Substitutions in a nanobody against a bacterial URI domain endonuclease

The target is a bacterial endonuclease containing a URI domain, possibly one domain of a longer protein: MDGEAAPREKRYWVYILRCADGTLYTGITNDVPRRLAAHNSGRGAKYTRGRGPVELVYREACGEKSAALRREAAVKRLSREEKLRLMGEVCQ

The binder is a nanobody, numbered sequentially along its chain, and it starts as: EVQLVESGGGVVQPGRSLRLSCAASGFLFRLYAMHWVRQAPGKGLEWIGNIDFEGTTNYNPSLKSLVTISRDDSTNTLYLQMNSLRAEDTAIYYCARQSPLYDPTTGNLGAFDSWGKGTLVTVSS

Computed backbone of the complex, before any changes:
Amino acid sequence: MDGEAAPREKRYWVYILRCADGTLYTGITNDVPRRLAAHNSGRGAKYTRGRGPVELVYREACGEKSAALRREAAVKRLSREEKLRLMGEVCQ
Amino acid sequence: EVQLVESGGGVVQPGRSLRLSCAASGFLFRLYAMHWVRQAPGKGLEWIGNIDFEGTTNYNPSLKSLVTISRDDSTNTLYLQMNSLRAEDTAIYYCARQSPLYDPTTGNLGAFDSWGKGTLVTVSS
């Protein structure tokens, strides 16, 4: 049942971060602000430790975790150019 | 610039089939969920269905047996196959791109961020 606010798993997002070294990191979360804060406090993914500060540059809603994981995989397979193009298309 | 151009409409007899096309440009088509929507004369918009980036389709239950949505990511084209057409299927048919920012739990921020101009289908004898 879509759109219900019952105490079930929160809706998941796919997001992209720009790291301080310019690289792009893709992840999923059910709470974007908390996850961003975790990355910037050194409690995020291993990849982003040592590459902070990070900036949130893209997000999209995916619904259930399984849908977010499939979308994450598709976004991770994009080239850097394709990720940048996707970011520009959505972040208008 | 995002562009969506529908084609394949026209006058068709009841009981016949028709395939509509939507040519997409200006965006990474393969990454977007795409929708078909129609508007019959004097009526509101009626959602027909969608197809997501993985090719999974969902349909308006009232139309499910009559329509098929497909996509060709190599040519950036969305298709709508309609079968057993009836006079009530007379409408302008639009393709639309789903906004990735759409989130039904936080309200509708514009479920569709781009639309075509539509193609007219007239079902008459």
């Amino acid at each position: 049942m879509d759109g219900e606010a019952a105490p079930r798993e929160k809706r998941y997002w796919v997001y992209i971060l720009r790291c301080a070294d310019g690289t792009l990191y893709t992840g999923i979360t059910n709470d974007v602000p908390r996850r961003l804060a975790a990355h910037n406090s050194g409690r995020g993914a291993k990849y982003t430790r040592g590459r902070g500060p990070v900036e949130l540059v893209y997000r999209e809603a995916c619904g259930e975790k399984s849908a977010a994981l499939r979308r994450e995989a598709a976004v991770k397979r994009l080239s850097r150019e394709e990720k940048l193009r996707l970011m520009g298309e959505v972040c208008q | 610039e995002v562009q969506l151009v529908e084609s394949g409409g026209g006058v068709v007899q009841p009981g016949r089939s028709l395939r509509l096309s939507c040519a997409a440009s200006g965006f990474l088509f393969r990454l977007y969920a795409m929708h078909w929507v129609r508007q019959a004369p004097g009526k509101g918009l009626e959602w027909i269905g969608n197809i997501d980036f993985e090719g999974t389709t969902n349909y308006n239950p009232s139309l499910k047996s009559l329509v098929t949505i497909s996509r060709d990511d190599s040519t950036n084209t969305l298709y709508l196959q309609m079968n057993s057409l009836r006079a009530e299927d007379t409408a302008i048919y639009y393709c639309a791109r789903q906004s990735p920012l759409y989130d039904p739990t936080t309200g509708n921020l514009g479920a569709f961020d781009s639309w075509g101009k539509g193609t007219l289908v007239t079902v008459s004898s």

All structures and binding effects described here are computed predictions, not measurements.

What's the likely effect of L28K, E54Q and T105E on the starting nanobody, our first parent sequence?

Prediction: Likely a loss in binding. In the parent, L28 rests against target E82, R85 and L86, E54 forms a salt bridge with target R70, and T105 only grazes target R11. The variant cannot be placed reliably, so its contacts are unknown. Glutamine lacks the charge for the bridge, and lysine may be unwelcome beside target R85.

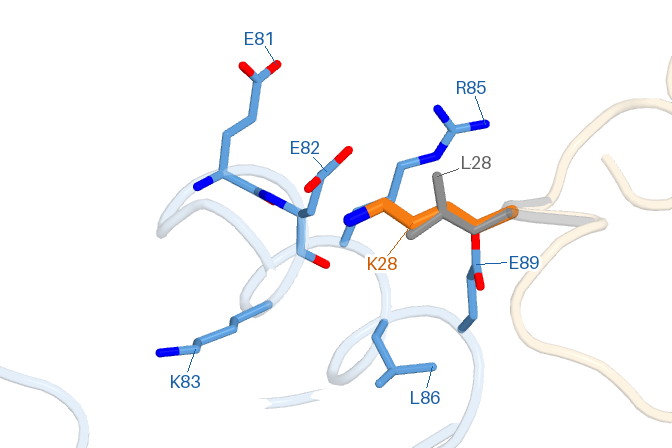
L28K overlaid on the parent's pose, with the old side chain gray, the new one orange, and target residues including E82, R85, L86 and E89 blue. Only one of the repeated predictions is pictured each time, with dashes for its possible hydrogen bonds; the discussion ignores those that don't recur across predictions.

Assume R30S, L31I and T105D are introduced. Is binding to the target predicted to drop?

Prediction: Yes, it is predicted to drop. No dependable binding mode emerges, so we reason from the parent. Serine cannot reproduce the salt bridge from R30 to target E82. Isoleucine branches closer to the backbone than leucine and may fit poorly where L31 meets target L78 and L86.

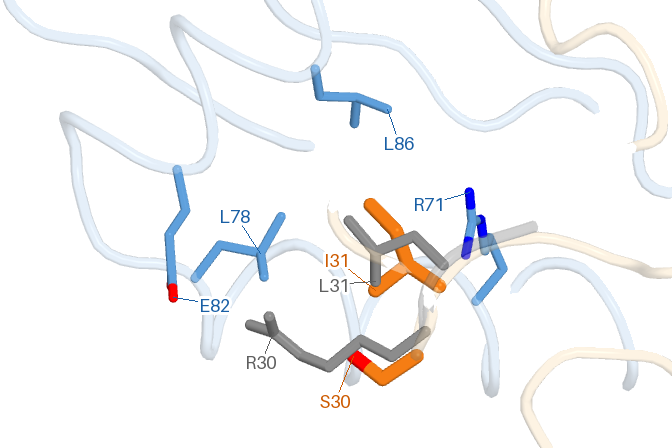
L31I and R30S with target R71, L78, E82 and L86.

What would you expect if F27Y and F53L were applied to the binder?

Prediction: Expect weaker binding, most likely. The parent's F27 lies against target E89, and F53 covers target R71 and A74. The variant's placement is uncertain, but a flat ring suits the long side chain of an arginine, and leucine may offer too little surface there.

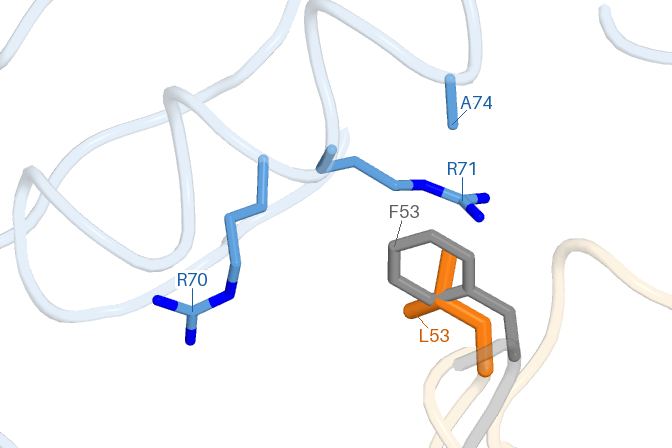
F53L with target R70, R71 and A74.

Assuming a variant with R30H, F53L and E54S were built, would it beat the parent sequence at binding?

Prediction: Probably not; it would fall short. These substitutions remove the charged partners of target E82 and R70, along with the ring that covers target R71 and A74. Any of these losses could matter, and there is no trustworthy structure to help separate them.

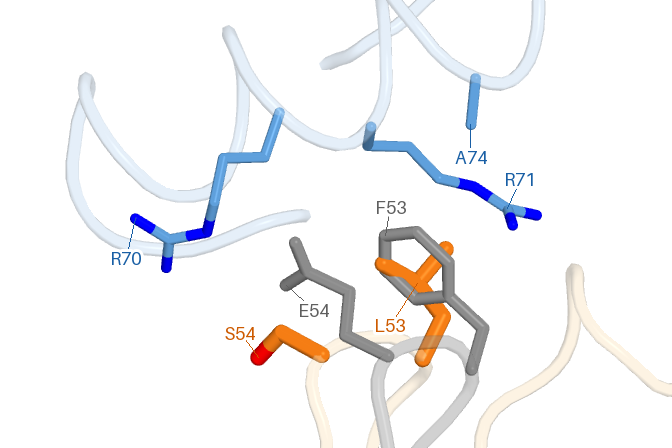
F53L and E54S with target R70, R71 and A74.

How would you categorise L28Q with D103K: affinity-enhancing, affinity-reducing or affinity-neutral?

Prediction: Affinity-enhancing, by a large computed margin. Q28 gives up leucine's contact with target L86 but hydrogen bonds to the backbone of target E82, while staying against target R85 and E89. K103 loses aspartate's salt bridge to target R11 and only skims the surface. Elsewhere, binder Y32 settles against target E89, and binder R97 bonds to that residue's backbone. The new hydrogen bonds may help, though neither substitution is tested alone. This variant becomes the parent sequence.

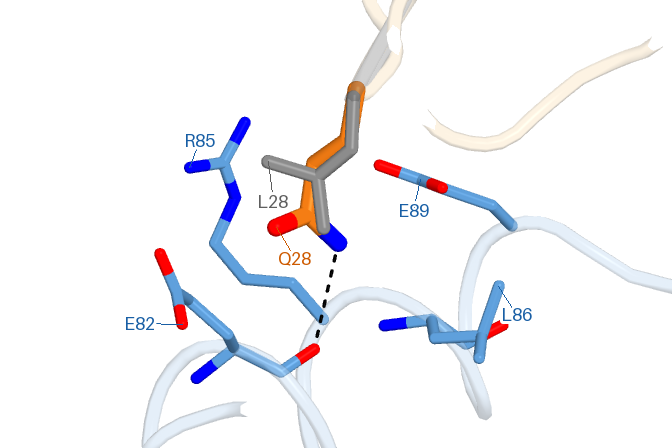
L28Q with target E82, R85, L86 and E89.

Y32N with L101Y would impair recognition of the target. True?

Prediction: True, recognition is expected to suffer badly. Y32 hydrogen bonds to target E89 and leans on target V90, while L101 nestles among target R59, V90 and Q92. The variant finds no convincing position. Asparagine is probably too short to do the work of Y32, and tyrosine may not fit the space L101 occupies.

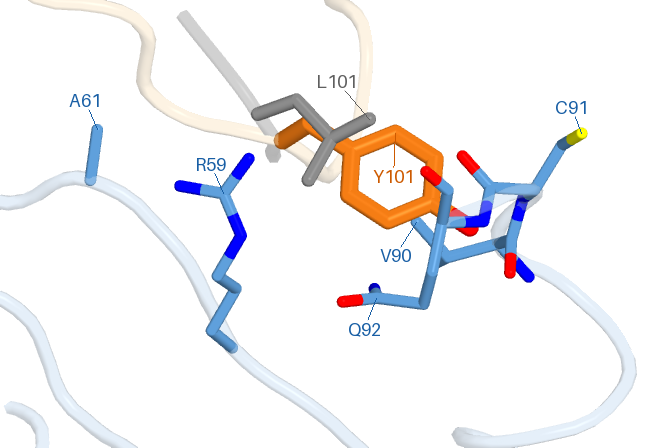
L101Y overlaid on the parent's pose, with target R59, V90 and Q92.

What's the likely effect of Y102A, K103D and T105D?

Prediction: Likely a loss in binding. D103 restores the salt bridge to target R11, D105 adds one to target R8, and A102 brushes target A61 much as tyrosine does. The contacts do not explain the loss, and they warn us that extra salt bridges need not improve a design.

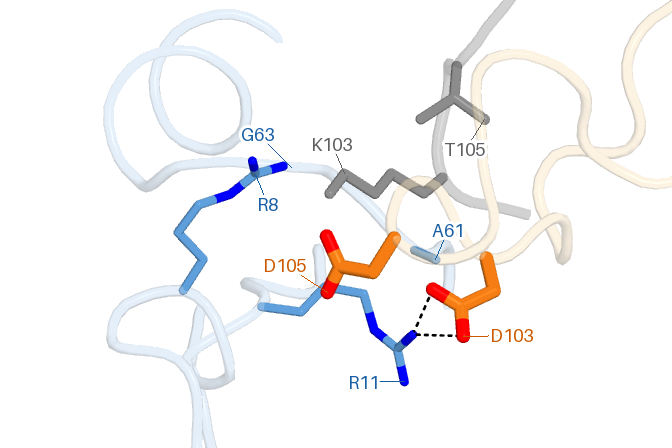
K103D and T105D with target R8, R11, A61 and G63.

Assume L31V, F53W and P100G are introduced. Is binding predicted to drop?

Prediction: Yes, it is predicted to drop sharply. In the parent, L31 touches target L78, F53 covers target R71 and A74, and P100 sits against target E60 and V90 while bonding backbone to backbone with target A61. The variant has no reliable placement. Glycine may loosen a CDR3 loop that proline holds in shape, and valine may not reach as far as L31 does.

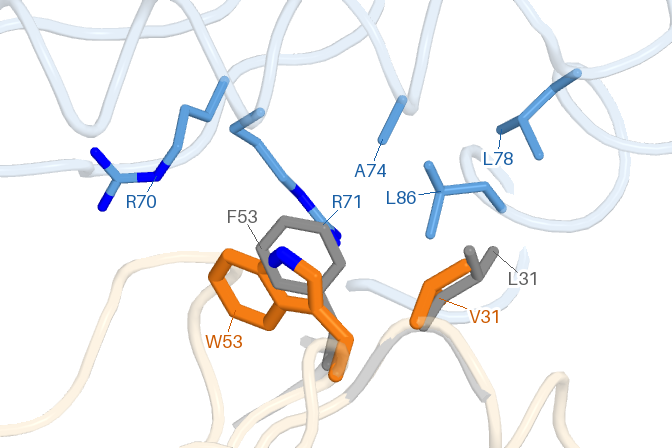
L31V and F53W overlaid on the parent's pose, with target R70, R71, A74 and L78.

What would you expect from Q28L, S99N and K103Y together?

Prediction: Expect stronger binding, probably. Where lysine hardly engages, Y103 lies against target A6, C62 and G63, and N99 makes a faint new contact with target V90. L28 gives up the hydrogen bond to the backbone of target E82, while binder L31 regains target L86. Small residues leave room for a ring to approach the target's backbone, which may explain the gain. All three substitutions pass into the parent sequence.

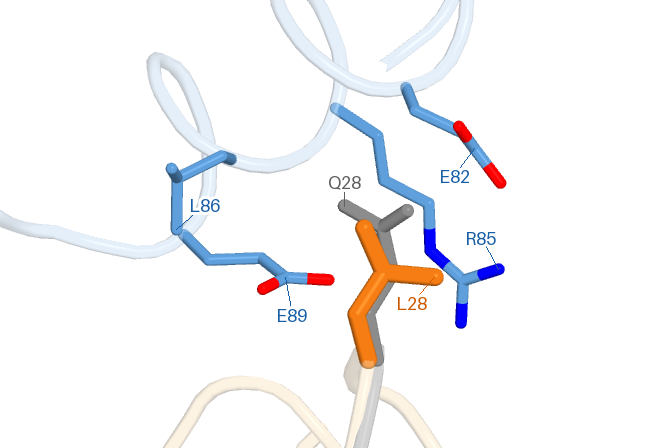
Q28L with target E82, R85, L86 and E89.

If a variant with Y32M, Y102V and P104S were built, would it outbind the parent sequence?

Prediction: Probably not; it would fall far short. M32 loses tyrosine's hydrogen bond to target E89 and its packing against target L86, E89 and V90. Binder positions 102 and 104 have only glancing contacts to lose, so Y32M is the likeliest cause. A new salt bridge from binder R97 to target E89 does not appear to compensate.

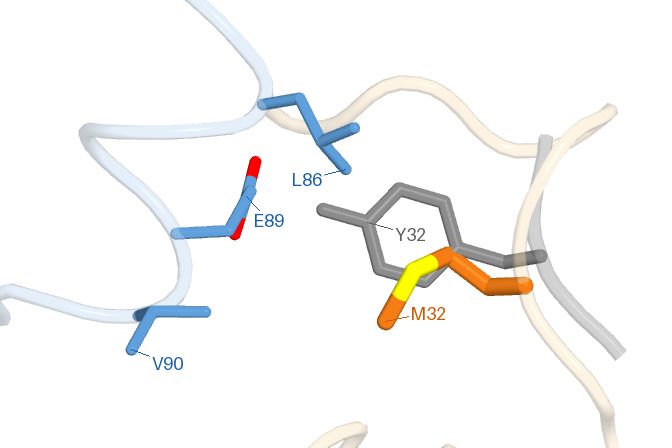
Y32M with target L86, E89 and V90.

Is the combination of F27Y, L101I and Y102W affinity-enhancing, affinity-reducing or affinity-neutral?

Prediction: Strongly affinity-reducing, as modelled. Y27 keeps the contact with target E89, but I101 holds only target V90, letting go of target R59 and Q92. W102 loses even the light touch that tyrosine has. Since leucine and isoleucine are both hydrophobic and equal in size, shape may be what counts at position 101.

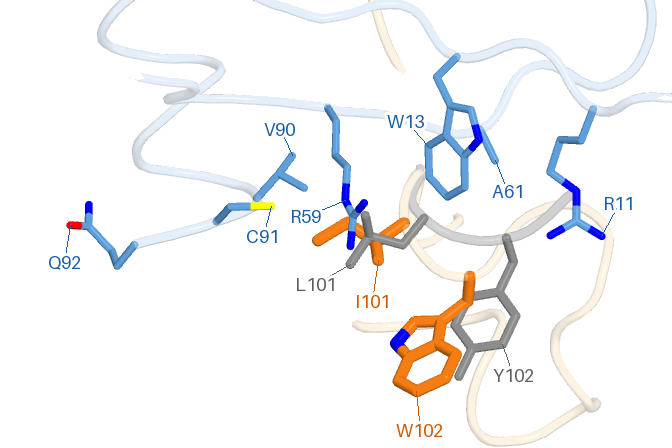
L101I and Y102W with target R59, A61, V90 and Q92.

L28Q with F53W would impair recognition of the target. True?

Prediction: Not true; recognition is predicted to improve. Q28 again bonds to the backbone of target E82 and adds a hydrogen bond to target E89, although binder L31 slips off target L86. The broader ring of W53 keeps target R71 and A74 and extends to target R70. Either substitution could carry the gain, and the earlier loss involving F53W now seems more likely due to L31V or P100G. This variant becomes the parent sequence.

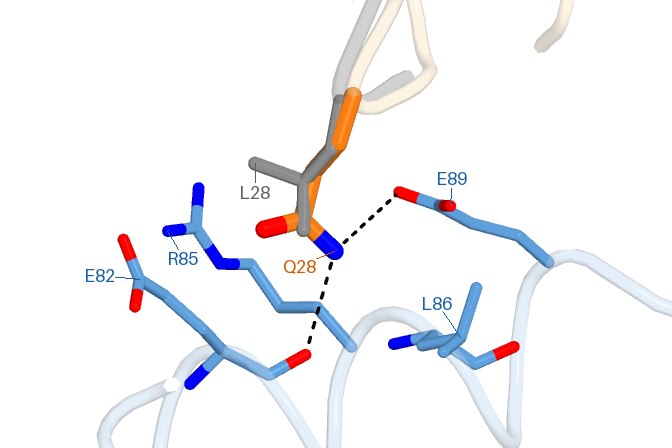
L28Q with target E82, R85, L86 and E89.

What's the likely effect of Y32R, Y102W and Y103R?

Prediction: Likely a large loss in binding. R32 forms a salt bridge with target E89 but gives up the ring's packing, and binder Q28 and R97 each lose hydrogen bonding to that glutamate. Position 103 moves from target R11 and G63 to target W13, while W102 stays marginal. An opposite charge seems a poor replacement for the fit of Y32.

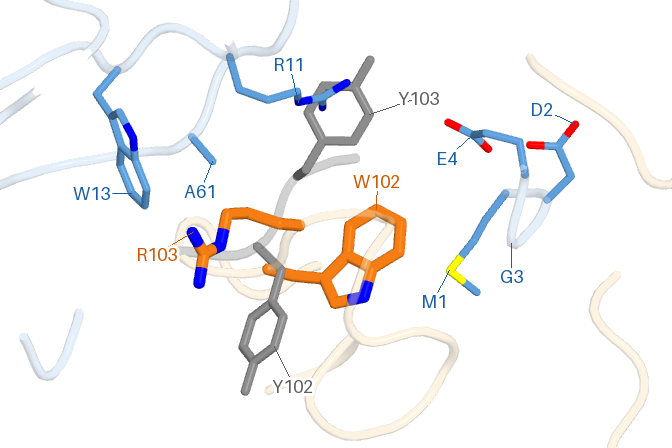
Y103R and Y102W with target R11, W13 and A61.

Assume L101Q and N108E are introduced. Is binding predicted to drop?

Prediction: Yes, a steep drop is predicted. Q101 retains target V90 but loses target R59 and Q92, suggesting that a polar side chain fills this site less well. Position 108 makes no lasting contact before or after, although its new charge could act indirectly.

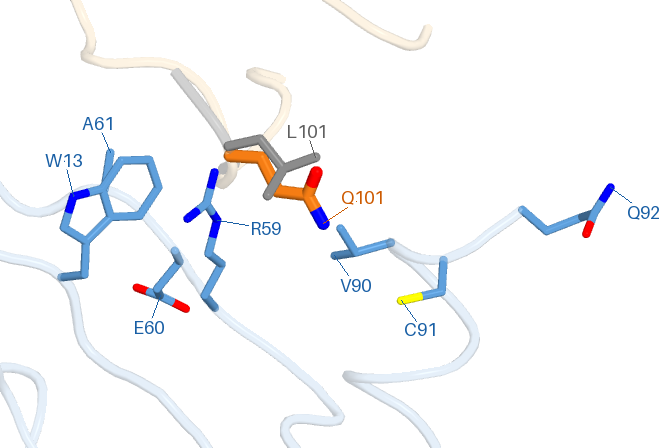
L101Q with target R59, V90 and Q92.

What would you expect if L101Y, Y102H and N108Y were applied?

Prediction: Expect weaker binding, most likely. Y101 reaches target W13 and hydrogen bonds to target R59, yet leaves target V90. H102 still only grazes target A61, and Y108 stays out of the interface. The lost hydrophobic contact may be worth more than the new interactions.

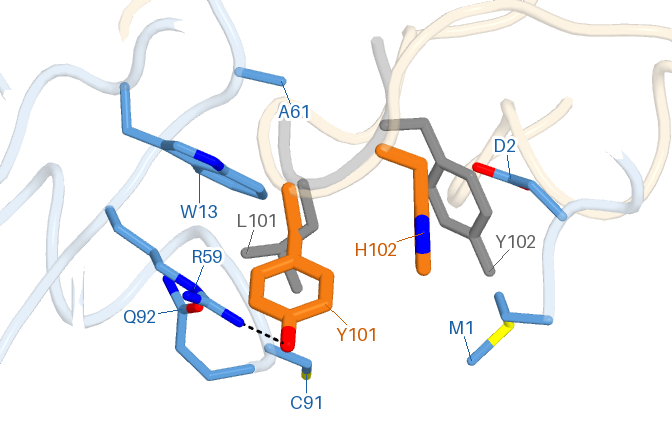
L101Y and Y102H with target W13, R59, A61 and Q92.

Would a variant carrying Y32L, E54S and Y103F beat the parent sequence at binding?

Prediction: Probably not; it would trail far behind. Its position on the target is unresolved. Leucine cannot supply the hydrogen bond from Y32 to target E89, and serine cannot supply the salt bridge from E54 to target R70. Y103F looks milder, since it preserves the ring that meets target R11 and G63 in the parent.

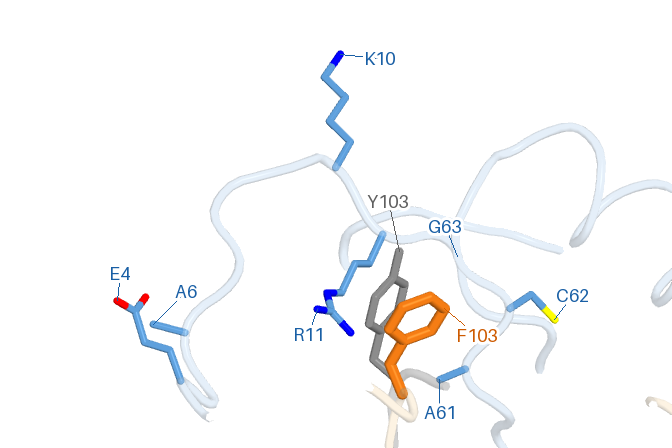
Y103F with target A6, R11, C62 and G63.

How would you categorise F27Y with L101Q: affinity-enhancing, affinity-reducing or affinity-neutral?

Prediction: Affinity-reducing, as computed. Y27 stays against target E89, while Q101 keeps target R59 and V90 but loses target Q92. Keeping that arginine may be why the loss is milder than with L101Q and N108E, though the accompanying substitution also differs.

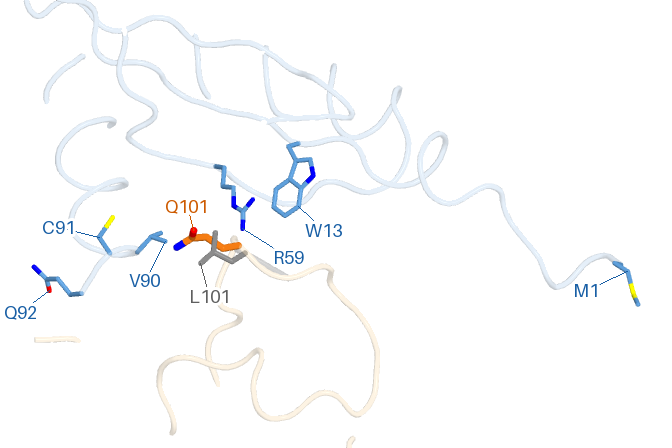
L101Q with target W13, R59, V90 and Q92.

R30L with W53R would impair recognition of the target. True?

Prediction: True, and the predicted damage is severe. No credible complex emerges. Leucine cannot keep the salt bridge from R30 to target E82, and W53R puts a positive charge where a ring lies against target R70 and R71, which would plausibly repel it.

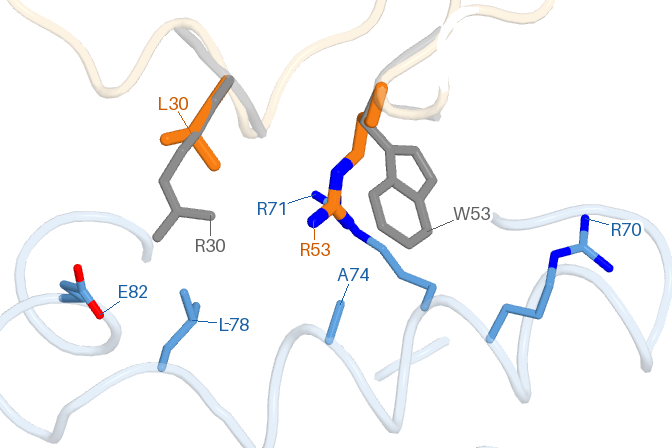
W53R and R30L overlaid on the parent's pose, with target R70, R71, A74 and E82.

What's the likely effect of Q28R and L101H?

Prediction: Likely a large loss in binding. R28 replaces glutamine's hydrogen bond to target E82 with a salt bridge, but it sits near the like charge of target R85, and binder R30 loses its own bridge to target E82. The binder's arginines may be competing for one partner. H101 bonds to the backbone of target R59 but leaves target Q92, while binder L31 and Y32 lose target L78 and V90, respectively.

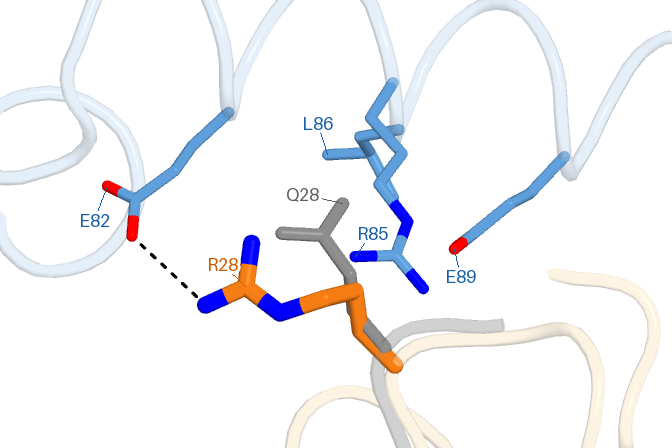
Q28R with target E82, R85, L86 and E89.

The best design overall carries L28Q, F53W, S99N and D103Y, and is predicted to bind far better than the start: EVQLVESGGGVVQPGRSLRLSCAASGFQFRLYAMHWVRQAPGKGLEWIGNIDWEGTTNYNPSLKSLVTISRDDSTNTLYLQMNSLRAEDTAIYYCARQNPLYYPTTGNLGAFDSWGKGTLVTVSS

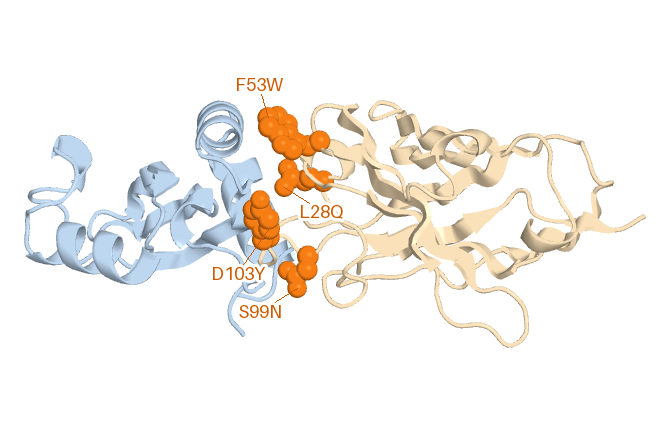
The whole final complex, with the target pale blue, the binder pale orange, and side chains that differ from the start as orange spheres.

So what does this target want from a binder? Along the target helix bearing E82 and E89, the predictions favor a CDR1 that combines packing with polar bonds. Binder Y32 does both, and every variant replacing it fares far worse. Binder R30 supplies a positive partner for target E82, L31 a hydrophobic one for target L78, and F27 a ring against target E89. Position 28 holds a hydrogen-bonding glutamine in the best design, though leucine also appears in an improved variant.

Against target R70, R71 and A74, the predictions favor a broad aromatic at binder position 53 and an acid at 54. In CDR3, they favor proline at 100 beside the target strand, leucine at 101 spanning target R59, V90 and Q92, and tyrosine at 103 near target R11 and G63.

They disfavor removing the salt bridges of binder R30 and E54, placing positive charge at 28, 32 or 53, reshaping L101, and adding acids to CDR3. Because every variant changes several residues together, each of these preferences is an inference, but the predictions generally favor keeping well-fitted side chains over trading them for new charge pairs.